The target is a MarR family transcriptional regulator from Vibrionaceae: MISGTKIKTFTDNIMAFRELVHDEIHPMQMVAFLEVMSTLPLTVSANHLCERFGISQASASRHCRVLTDRAGPNRKGYDICCWVYEPSDHRTKYLELTEKGRDLVEILNKRFK

The starting binder is a nanobody, numbered sequentially along its chain: QVQLVESGGGLVQAGGSLRLSCAASGYTDSIYFMGWYRQAPGKERELVAGINLIVGFTYYADSVKGRFTISRDNAKNTVYLQMNSLKPEDTAVYYCAAATWSLPPKFYWGQGTQVTVSS

The predicted pose of the binder on its target:
């Protein structure tokens, strides 16, 4: 029998992303954000998401962009992440948390109990 | 801005244990990662163990899994590395590192503490 407490916690976590970020946030965007907040610095790239979660490069890139301030030409993103280039390699870029993303982490951390 | 002070290094026989400590001071509210790196003579500095302070996830290099444990004391802004079943190949200078919120993340390093494991 599945625990009712675990089901409620999962539902509440999904609803928190919808309330705090966007009501149409994609599940992979939630996953990408959680990956950024829980891994080593300078780790999460579009390629990292491809390899870890088995999605296409195009899909990973699109989801990453939506988390930044610009989802595409003339399209705003959620601004909870931003691109940071490796200091010695200007070809590799990683997602890191913005100040808004940091605030979101603190709220989620309280809710995820 | 952030100062890191390591302690606990020394000379120990193979099979023995040591506990390293790293105390952070200064603007510690912005620290979100702390970890231990090591550098043996003639080798590159490598990450040994790390802890993501946001959610408490820990990372270990394969060479130390099951023998080393990283932990934190939130009250003192301190992380520890418990090193058990030490081997001569663990001999290195051990450095504490911290990453702070910035773009890119800014890393701070301690001065290092020598760990020597004799056979």
């Amino acid at each position: 029998m599945i625990s009712g407490t675990k089901i409620k916690t999962f539902t509440d976590n999904i609803m928190a992303f919808r309330e705090l970020v966007h009501d149409e946030i994609h599940p992979m965007q939630m996953v990408a954000f959680l990956e950024v907040m829980s891994t080593l610095p300078l780790t999460v790239s579009a390629n990292h998401l491809c390899e870890r979660f088995g999605i296409s490069q195009a899909s990973a890139s699109r989801h990453c962009r939506v988390l930044t301030d610009r989802a595409g030409p003339n399209r705003k993103g959620y601004d909870i992440c931003c691109w940071v280039y490796e200091p010695s390699d200007h070809r590799t870029k990683y997602l890191e948390l913005t100040e808004k993303g940091r605030d979101l982490v603190e709220i989620l951390n309280k809710r995820f109990k | 801005q952030v100062q890191l002070v390591e302690s606990g290094g020394g000379l120990v026989q193979a099979g023995g244990s040591l506990r390293l400590s790293c105390a952070a001071s200064g603007y510690t509210d912005s620290i979100y990662f702390m970890g231990w790196y090591r550098q043996a003579p003639g080798k590159e500095r490598e990450l040994v163990a790390g802890i993501n302070l946001i959610v408490g996830f820990t990372y270990y290099a394969d060479s130390v899994k099951g023998r080393f444990t990283i932990s934190r004391d939130n009250a003192k802004n301190t992380v520890y590395l418990q090193m058990n079943s030490l081997k001569p190949e663990d001999t290195a200078v051990y450095y504490c590192a911290a990453a702070t919120w910035s773009l890119p993340p800014k890393f701070y390093w301690g001065q290092g503490t020598q760990v020597t494991v004799s056979s």

The site centers on a target loop, Thr39 to Leu42, flanked by helical residues (Val36 to Ser38, Arg102, Val105, Asn109) and strand residues (Cys82, Val84, Glu96, Leu97). At the start, the nanobody's CDR1 and framework meet the loop, CDR2 lies around Met37 and Ser38, and CDR3 reaches the strands. All structures and effects described here come from a structural model: they are plausible predictions that no measurement has verified.

Does predicted binding survive L103F intact? No, it weakens greatly. Leu103 in CDR3 rests against the target's Cys82, and with phenylalanine the model finds no reliable arrangement. A rigid ring may fit this spot less well than a branched aliphatic chain.

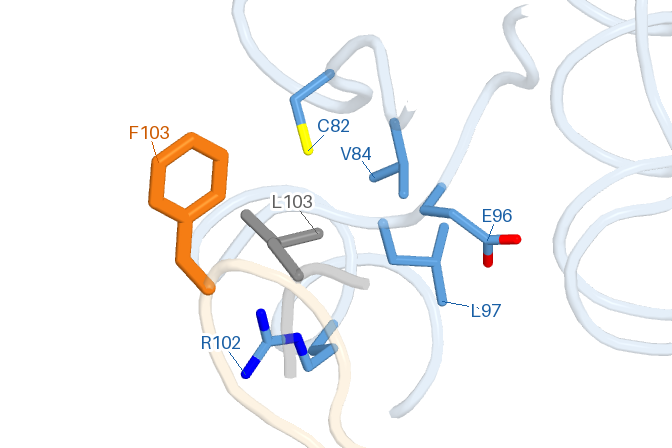
L103F is shown near the target's Cys82, Val84 and Glu96, with the old side chain gray, the new one orange and target residues blue. In every panel, a dashed line is a polar contact in that particular model; the description keeps to bonds found in a majority of the models.

How does F33Y+V55I alter the predicted interaction? It is diminished. The binder's Phe33 lies against the target's Leu40 and Pro41, and its Val55 against Ser38. Both mutations add a little bulk, but the candidate's placement is uncertain, and neither can be singled out.

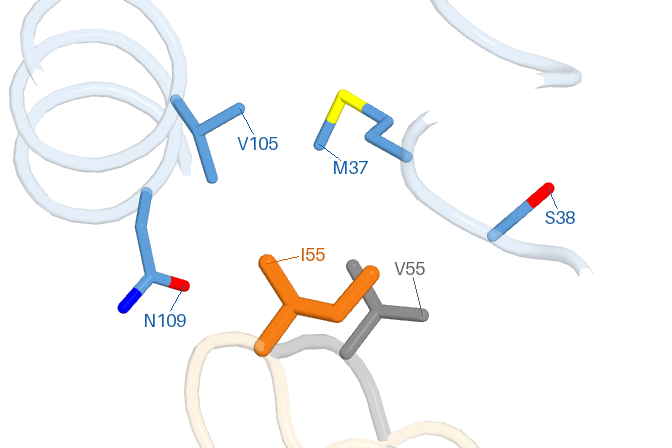
V55I is shown with the target's Met37, Ser38, Val105 and Asn109.

Is binding diminished in the I54V+F57W candidate? Yes, the prediction falls sharply, with no dependable pose. In CDR2, Ile54 touches the target's Met37 and Val105, while Phe57 covers Ser38. Shortening one could leave a gap, and enlarging the other could cause crowding.

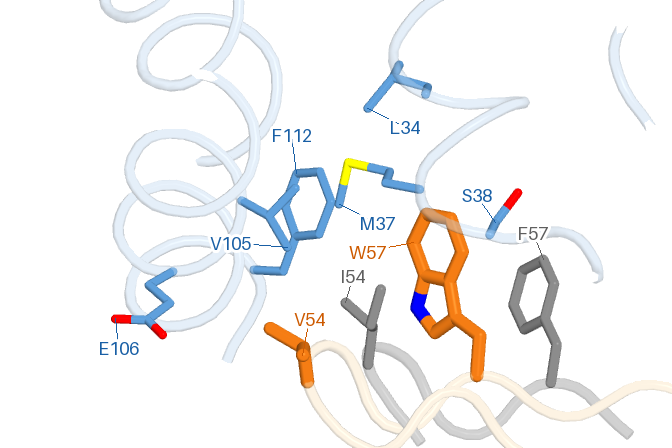
I54V+F57W is shown around the target's Met37, Ser38 and Val105.

Is Y32L+I54W predicted to bind more strongly? No, it appears to bind more weakly. The mutations remove the CDR1 ring that meets the target's Pro41 and put a bulky indole where isoleucine meets Met37. The model cannot settle on a complex, so the cause stays open.

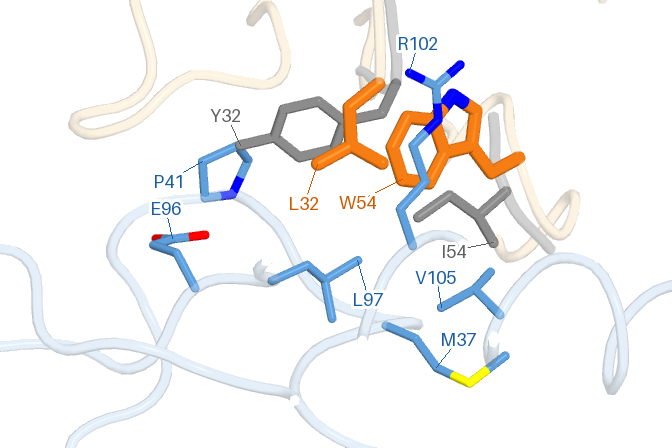
Y32L+I54W is shown with the target's Met37, Pro41 and Val105.

Is binding impaired by P104G? Yes, severely, according to the model, which no longer docks the nanobody convincingly. Pro104 leans on the target's Val84 and restricts the CDR3 backbone. Glycine probably sacrifices both the contact and that stiffness.

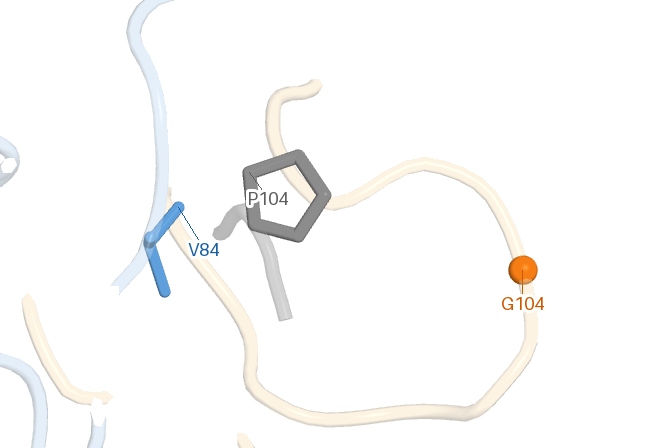
P104G, laid onto the earlier design's pose, is shown beside the target's Val84.

Does binding survive F33L+I54W intact? No, it is predicted to weaken greatly, and no trustworthy pose emerges. The binder gives up its ring against the target's Leu40 and Pro41. Trp54 appears in another losing pair, which makes it suspect without isolating it.

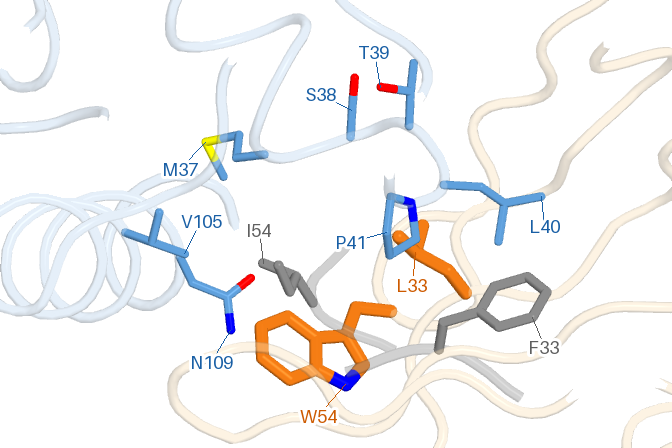
F33L+I54W is shown with the target's Met37, Leu40, Pro41 and Val105.

What does W101D+P105I do to the modelled interaction? It diminishes it drastically, leaving the pose unresolved. In CDR3, Trp101 lies against the target's Leu97 and Arg102, and Pro105 against Glu96. Aspartate could in principle pair with arginine, but it offers little nonpolar surface, and isoleucine lacks proline's backbone restraint.

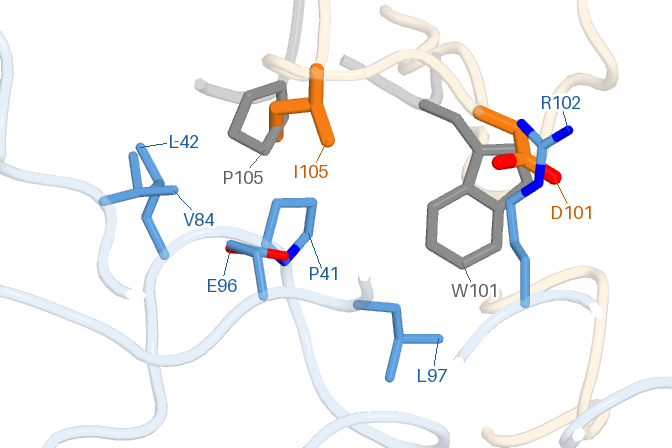
W101D+P105I, laid onto the earlier design's pose, is shown near the target's Glu96, Leu97 and Arg102.

Is binding diminished by W101S? Yes, it is predicted to be far weaker, with no convincing complex. This mutation stands alone, so the loss belongs to position 101. Serine is probably too short to reach the target's Leu97 and Arg102 as tryptophan does.

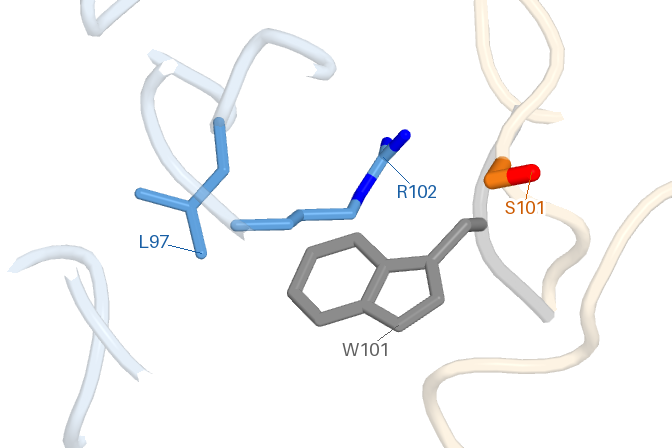
W101S is shown with the target's Leu97 and Arg102.

Is N52Y+Y59L predicted to bind more strongly? No, it appears much weaker, and its placement is unreliable. The binder's Asn52 hydrogen-bonds to the target backbone at Met37 and Thr39, while Tyr59 touches Leu40. Tyrosine is unlikely to reproduce the compact amide's geometry, though Leu59 may share the blame.

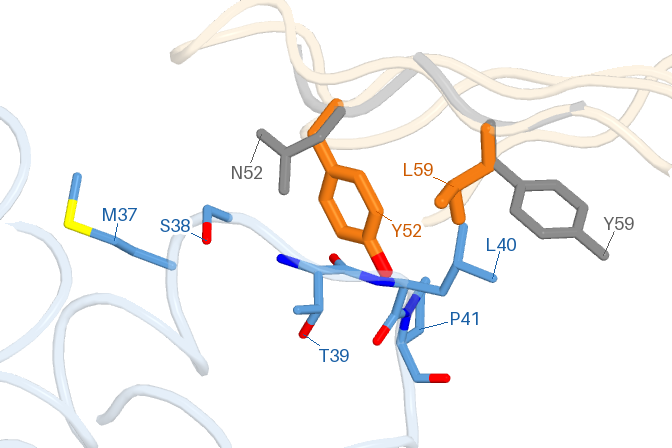
N52Y+Y59L, laid onto the earlier design's pose, is shown along the target's Met37 to Pro41.

Is binding impaired by Y32D? Not at all; it is predicted to be enhanced, and this candidate replaces the starting design as the running best. Tyr32 rests on the target's Pro41, whereas Asp32 has no lasting partner. The nanobody shifts: its Tyr37 reaches Leu40, Val55 trades Ser38 for Asn109, and Phe57 gains Met37, while its Asn52 loses Ser38 and the bond to Thr39. The benefit may come from this repositioning, since aspartate's own contacts do not explain it.

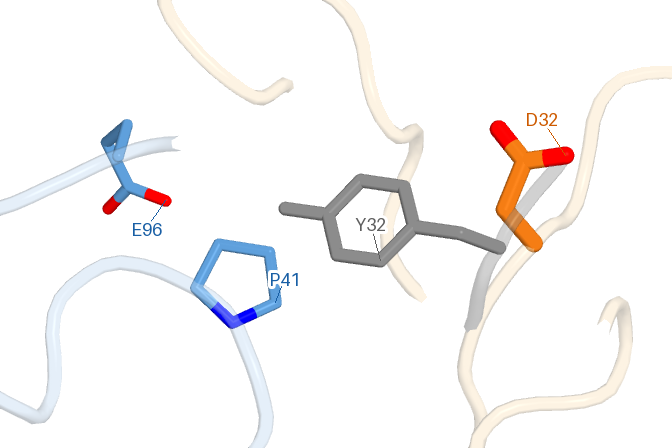
Y32D is shown near the target's Pro41 and Glu96.

Does predicted binding survive F33H+F57Y intact? No, it weakens. His33 keeps the contacts with the target's Leu40 and Pro41 and adds a hydrogen bond to the Thr39 backbone. Tyr57 keeps Ser38, loses Met37 and bonds to the target's Arg52, which the binder's Tyr59 lets go. Framework Leu47 also leaves Leu40. The new hydrogen bonds apparently fail to repay what is lost.

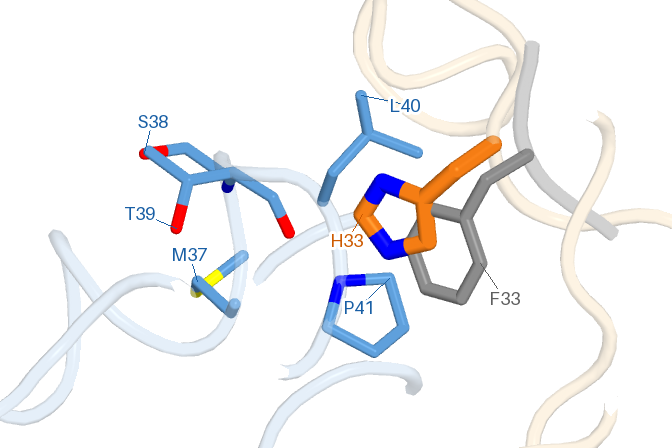
F33H is shown with the target's Thr39, Leu40 and Pro41.

How does F33L+F57M alter the computed interaction? It is greatly diminished, and the pose becomes doubtful. The binder loses the rings facing the target's Leu40 and Pro41 on one side and Met37 and Ser38 on the other. Both replacements are hydrophobic, which suggests that shape matters too.

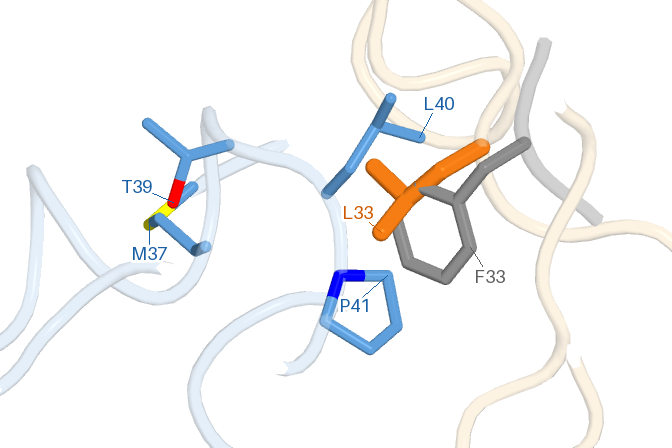
F33L is shown with the target's Met37, Thr39, Leu40 and Pro41.

Is binding diminished in the G35N+W101R candidate? No; it is predicted to be enhanced, and this becomes the running best. The binder's position 35 only grazes the target's Leu40, before and after. Arg101 keeps tryptophan's contact with Leu97 but leaves Arg102. It lies along Val36 and Pro41, hydrogen-bonds to the backbone of Val36, Thr39 and Leu40, and forms a salt bridge with Glu96.

As the pose shifts, the binder's Asn52 and Ile54 gain hydrogen bonds to Ser38 and Asn109, while its Tyr37 and Leu47 leave Leu40. Arginine's long stem and charged tip seem well suited here, although Asn35 may contribute.

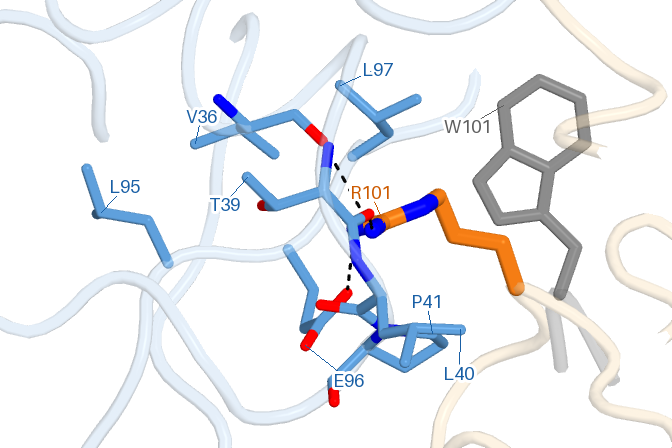
W101R is shown with the target's Val36, Thr39, Leu40, Pro41 and Glu96.

Is V55G+R101W predicted to bind more strongly? No, it appears far weaker, with no settled pose. Restoring tryptophan removes arginine's hydrogen bonds and salt bridge, while glycine removes the side chain touching the target's Met37. Either loss could matter.

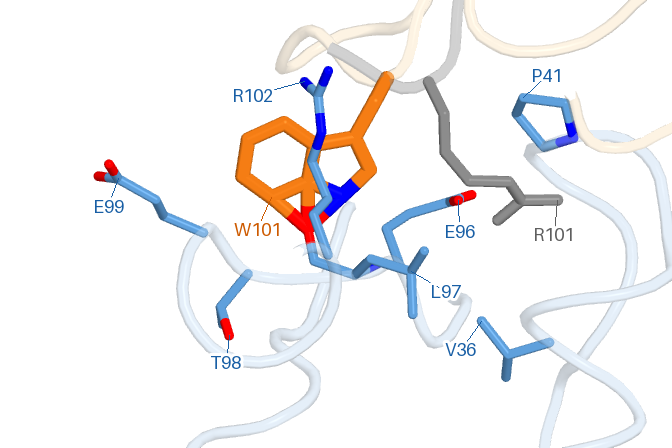
R101W is shown among the target's Val36, Pro41, Glu96, Leu97 and Arg102.

Is binding impaired by R101W+L103P? Yes, heavily in the prediction, and the nanobody's position is unclear. Besides losing arginine's polar network, it loses Leu103, which now touches the target's Cys82 and Glu96. A proline directly before Pro104 may also distort CDR3.

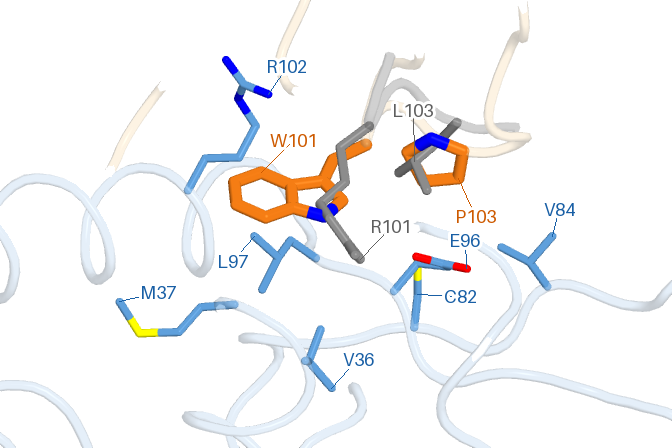
R101W+L103P is shown near the target's Cys82, Glu96, Leu97 and Arg102.

Does binding survive V55F+Y59M intact? No, it is expected to weaken greatly, and the model offers no firm pose. The binder's Tyr59 only brushes the target's Leu40 at this stage, so suspicion leans toward the larger ring at position 55, beside Met37, without proof.

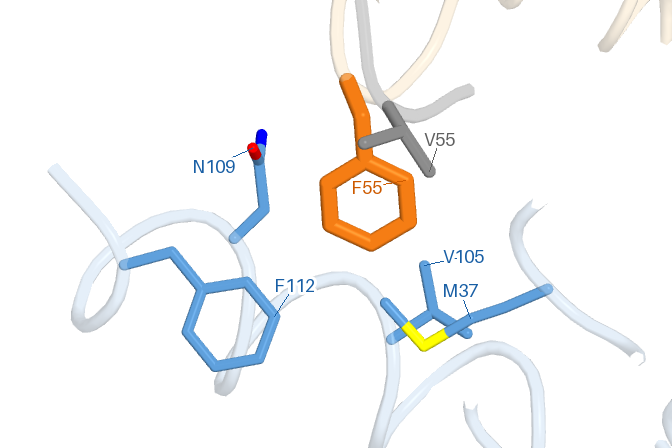
V55F is shown with the target's Met37, Val105, Asn109 and Phe112.

How does N35T+V55F alter the predicted interaction? It is strongly diminished. Thr35 sits more firmly against the target's Leu40, and Phe55 extends from Met37 to Asn109 and Phe112. But the binder's Ile54 loses its bond to Asn109, and Arg101 leaves Val36 and approaches the target's Arg102, another positive charge. Local gains seem to be outweighed by disruption elsewhere.

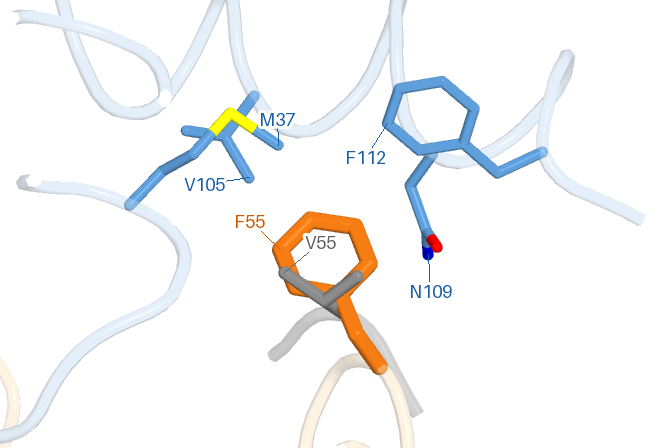
V55F is shown beside the target's Met37, Asn109 and Phe112.

Is binding diminished by F57N+R101W? No; it is predicted to be enhanced, giving a new running best. Asn57 keeps phenylalanine's contact with the target's Ser38 and adds a hydrogen bond to its backbone, which the binder's Asn52 relinquishes. Trp101 gives up arginine's network, settles against Met37, Leu97 and Val105, and bonds through its backbone to Arg102. The binder's Asn35, Leu47 and Tyr59 close around Leu40. R101W also appears in losing pairs, so its value probably depends on the accompanying mutation.

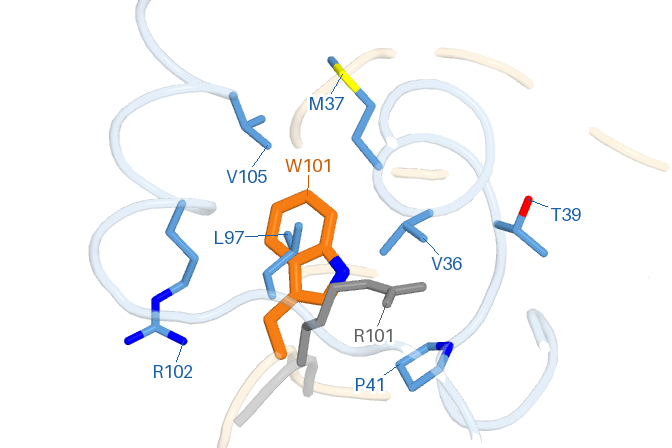
R101W is shown with the target's Met37, Leu97, Arg102 and Val105.

Is I54T+Y59R predicted to bind more strongly? No, it appears to bind more weakly. Thr54 preserves the bond to the target's Asn109, which uses the binder's backbone. Arg59, however, finds no stable partner where tyrosine meets Leu40, and Leu47 loses Leu40 too. Uncovering that leucine is a plausible cause, though threonine may also play a part.

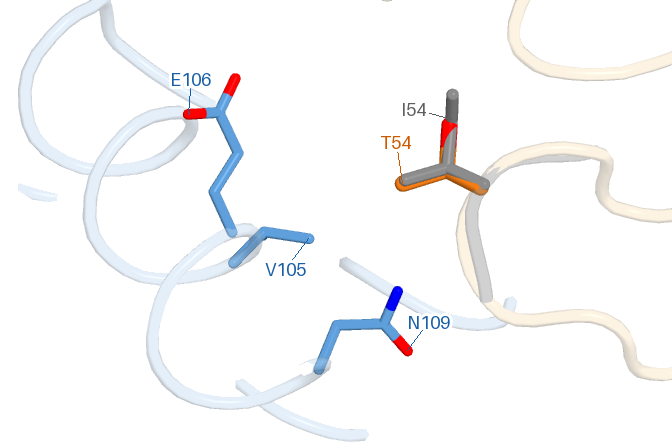
I54T is shown with the target's Val105, Glu106 and Asn109.

The best design overall carries Y32D+G35N+F57N, with Trp101 restored. It is predicted to bind far better than the start, and its interface is modelled with confidence: QVQLVESGGGLVQAGGSLRLSCAASGYTDSIDFMNWYRQAPGKERELVAGINLIVGNTYYADSVKGRFTISRDNAKNTVYLQMNSLKPEDTAVYYCAAATWSLPPKFYWGQGTQVTVSS

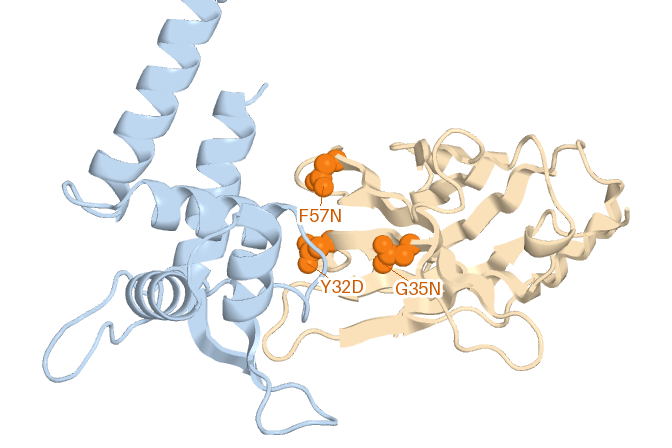
The final complex shows the target in pale blue, the binder in pale orange and the side chains that differ from the start as orange spheres.

What, then, does this target want? The predictions favor enclosing its Leu40 and Pro41 with largely nonpolar surfaces: the binder's Phe33, Leu47 and Tyr59, joined by Asn35, meet Leu40, while Phe33, Ala99, Pro105 and Phe107 meet Pro41. In CDR2 they favor compact amides at 52 and 57, bonding to the target backbone at Met37 and Ser38, with valine at 55 and Ile54 holding Asn109 through its backbone. Aspartate is preferred to tyrosine at 32, apparently indirectly.

In CDR3, the predictions favor a large side chain at 101 that reaches the target's Leu97, either tryptophan or arginine depending on context, along with Leu103 against Cys82 and proline at 104. The clearest things to avoid are Ser101, Phe103 and Gly104, each costly on its own. Evidence from pairs also cautions against bulky rings at 52, 54 and 55 and against replacing Phe33 or Tyr59.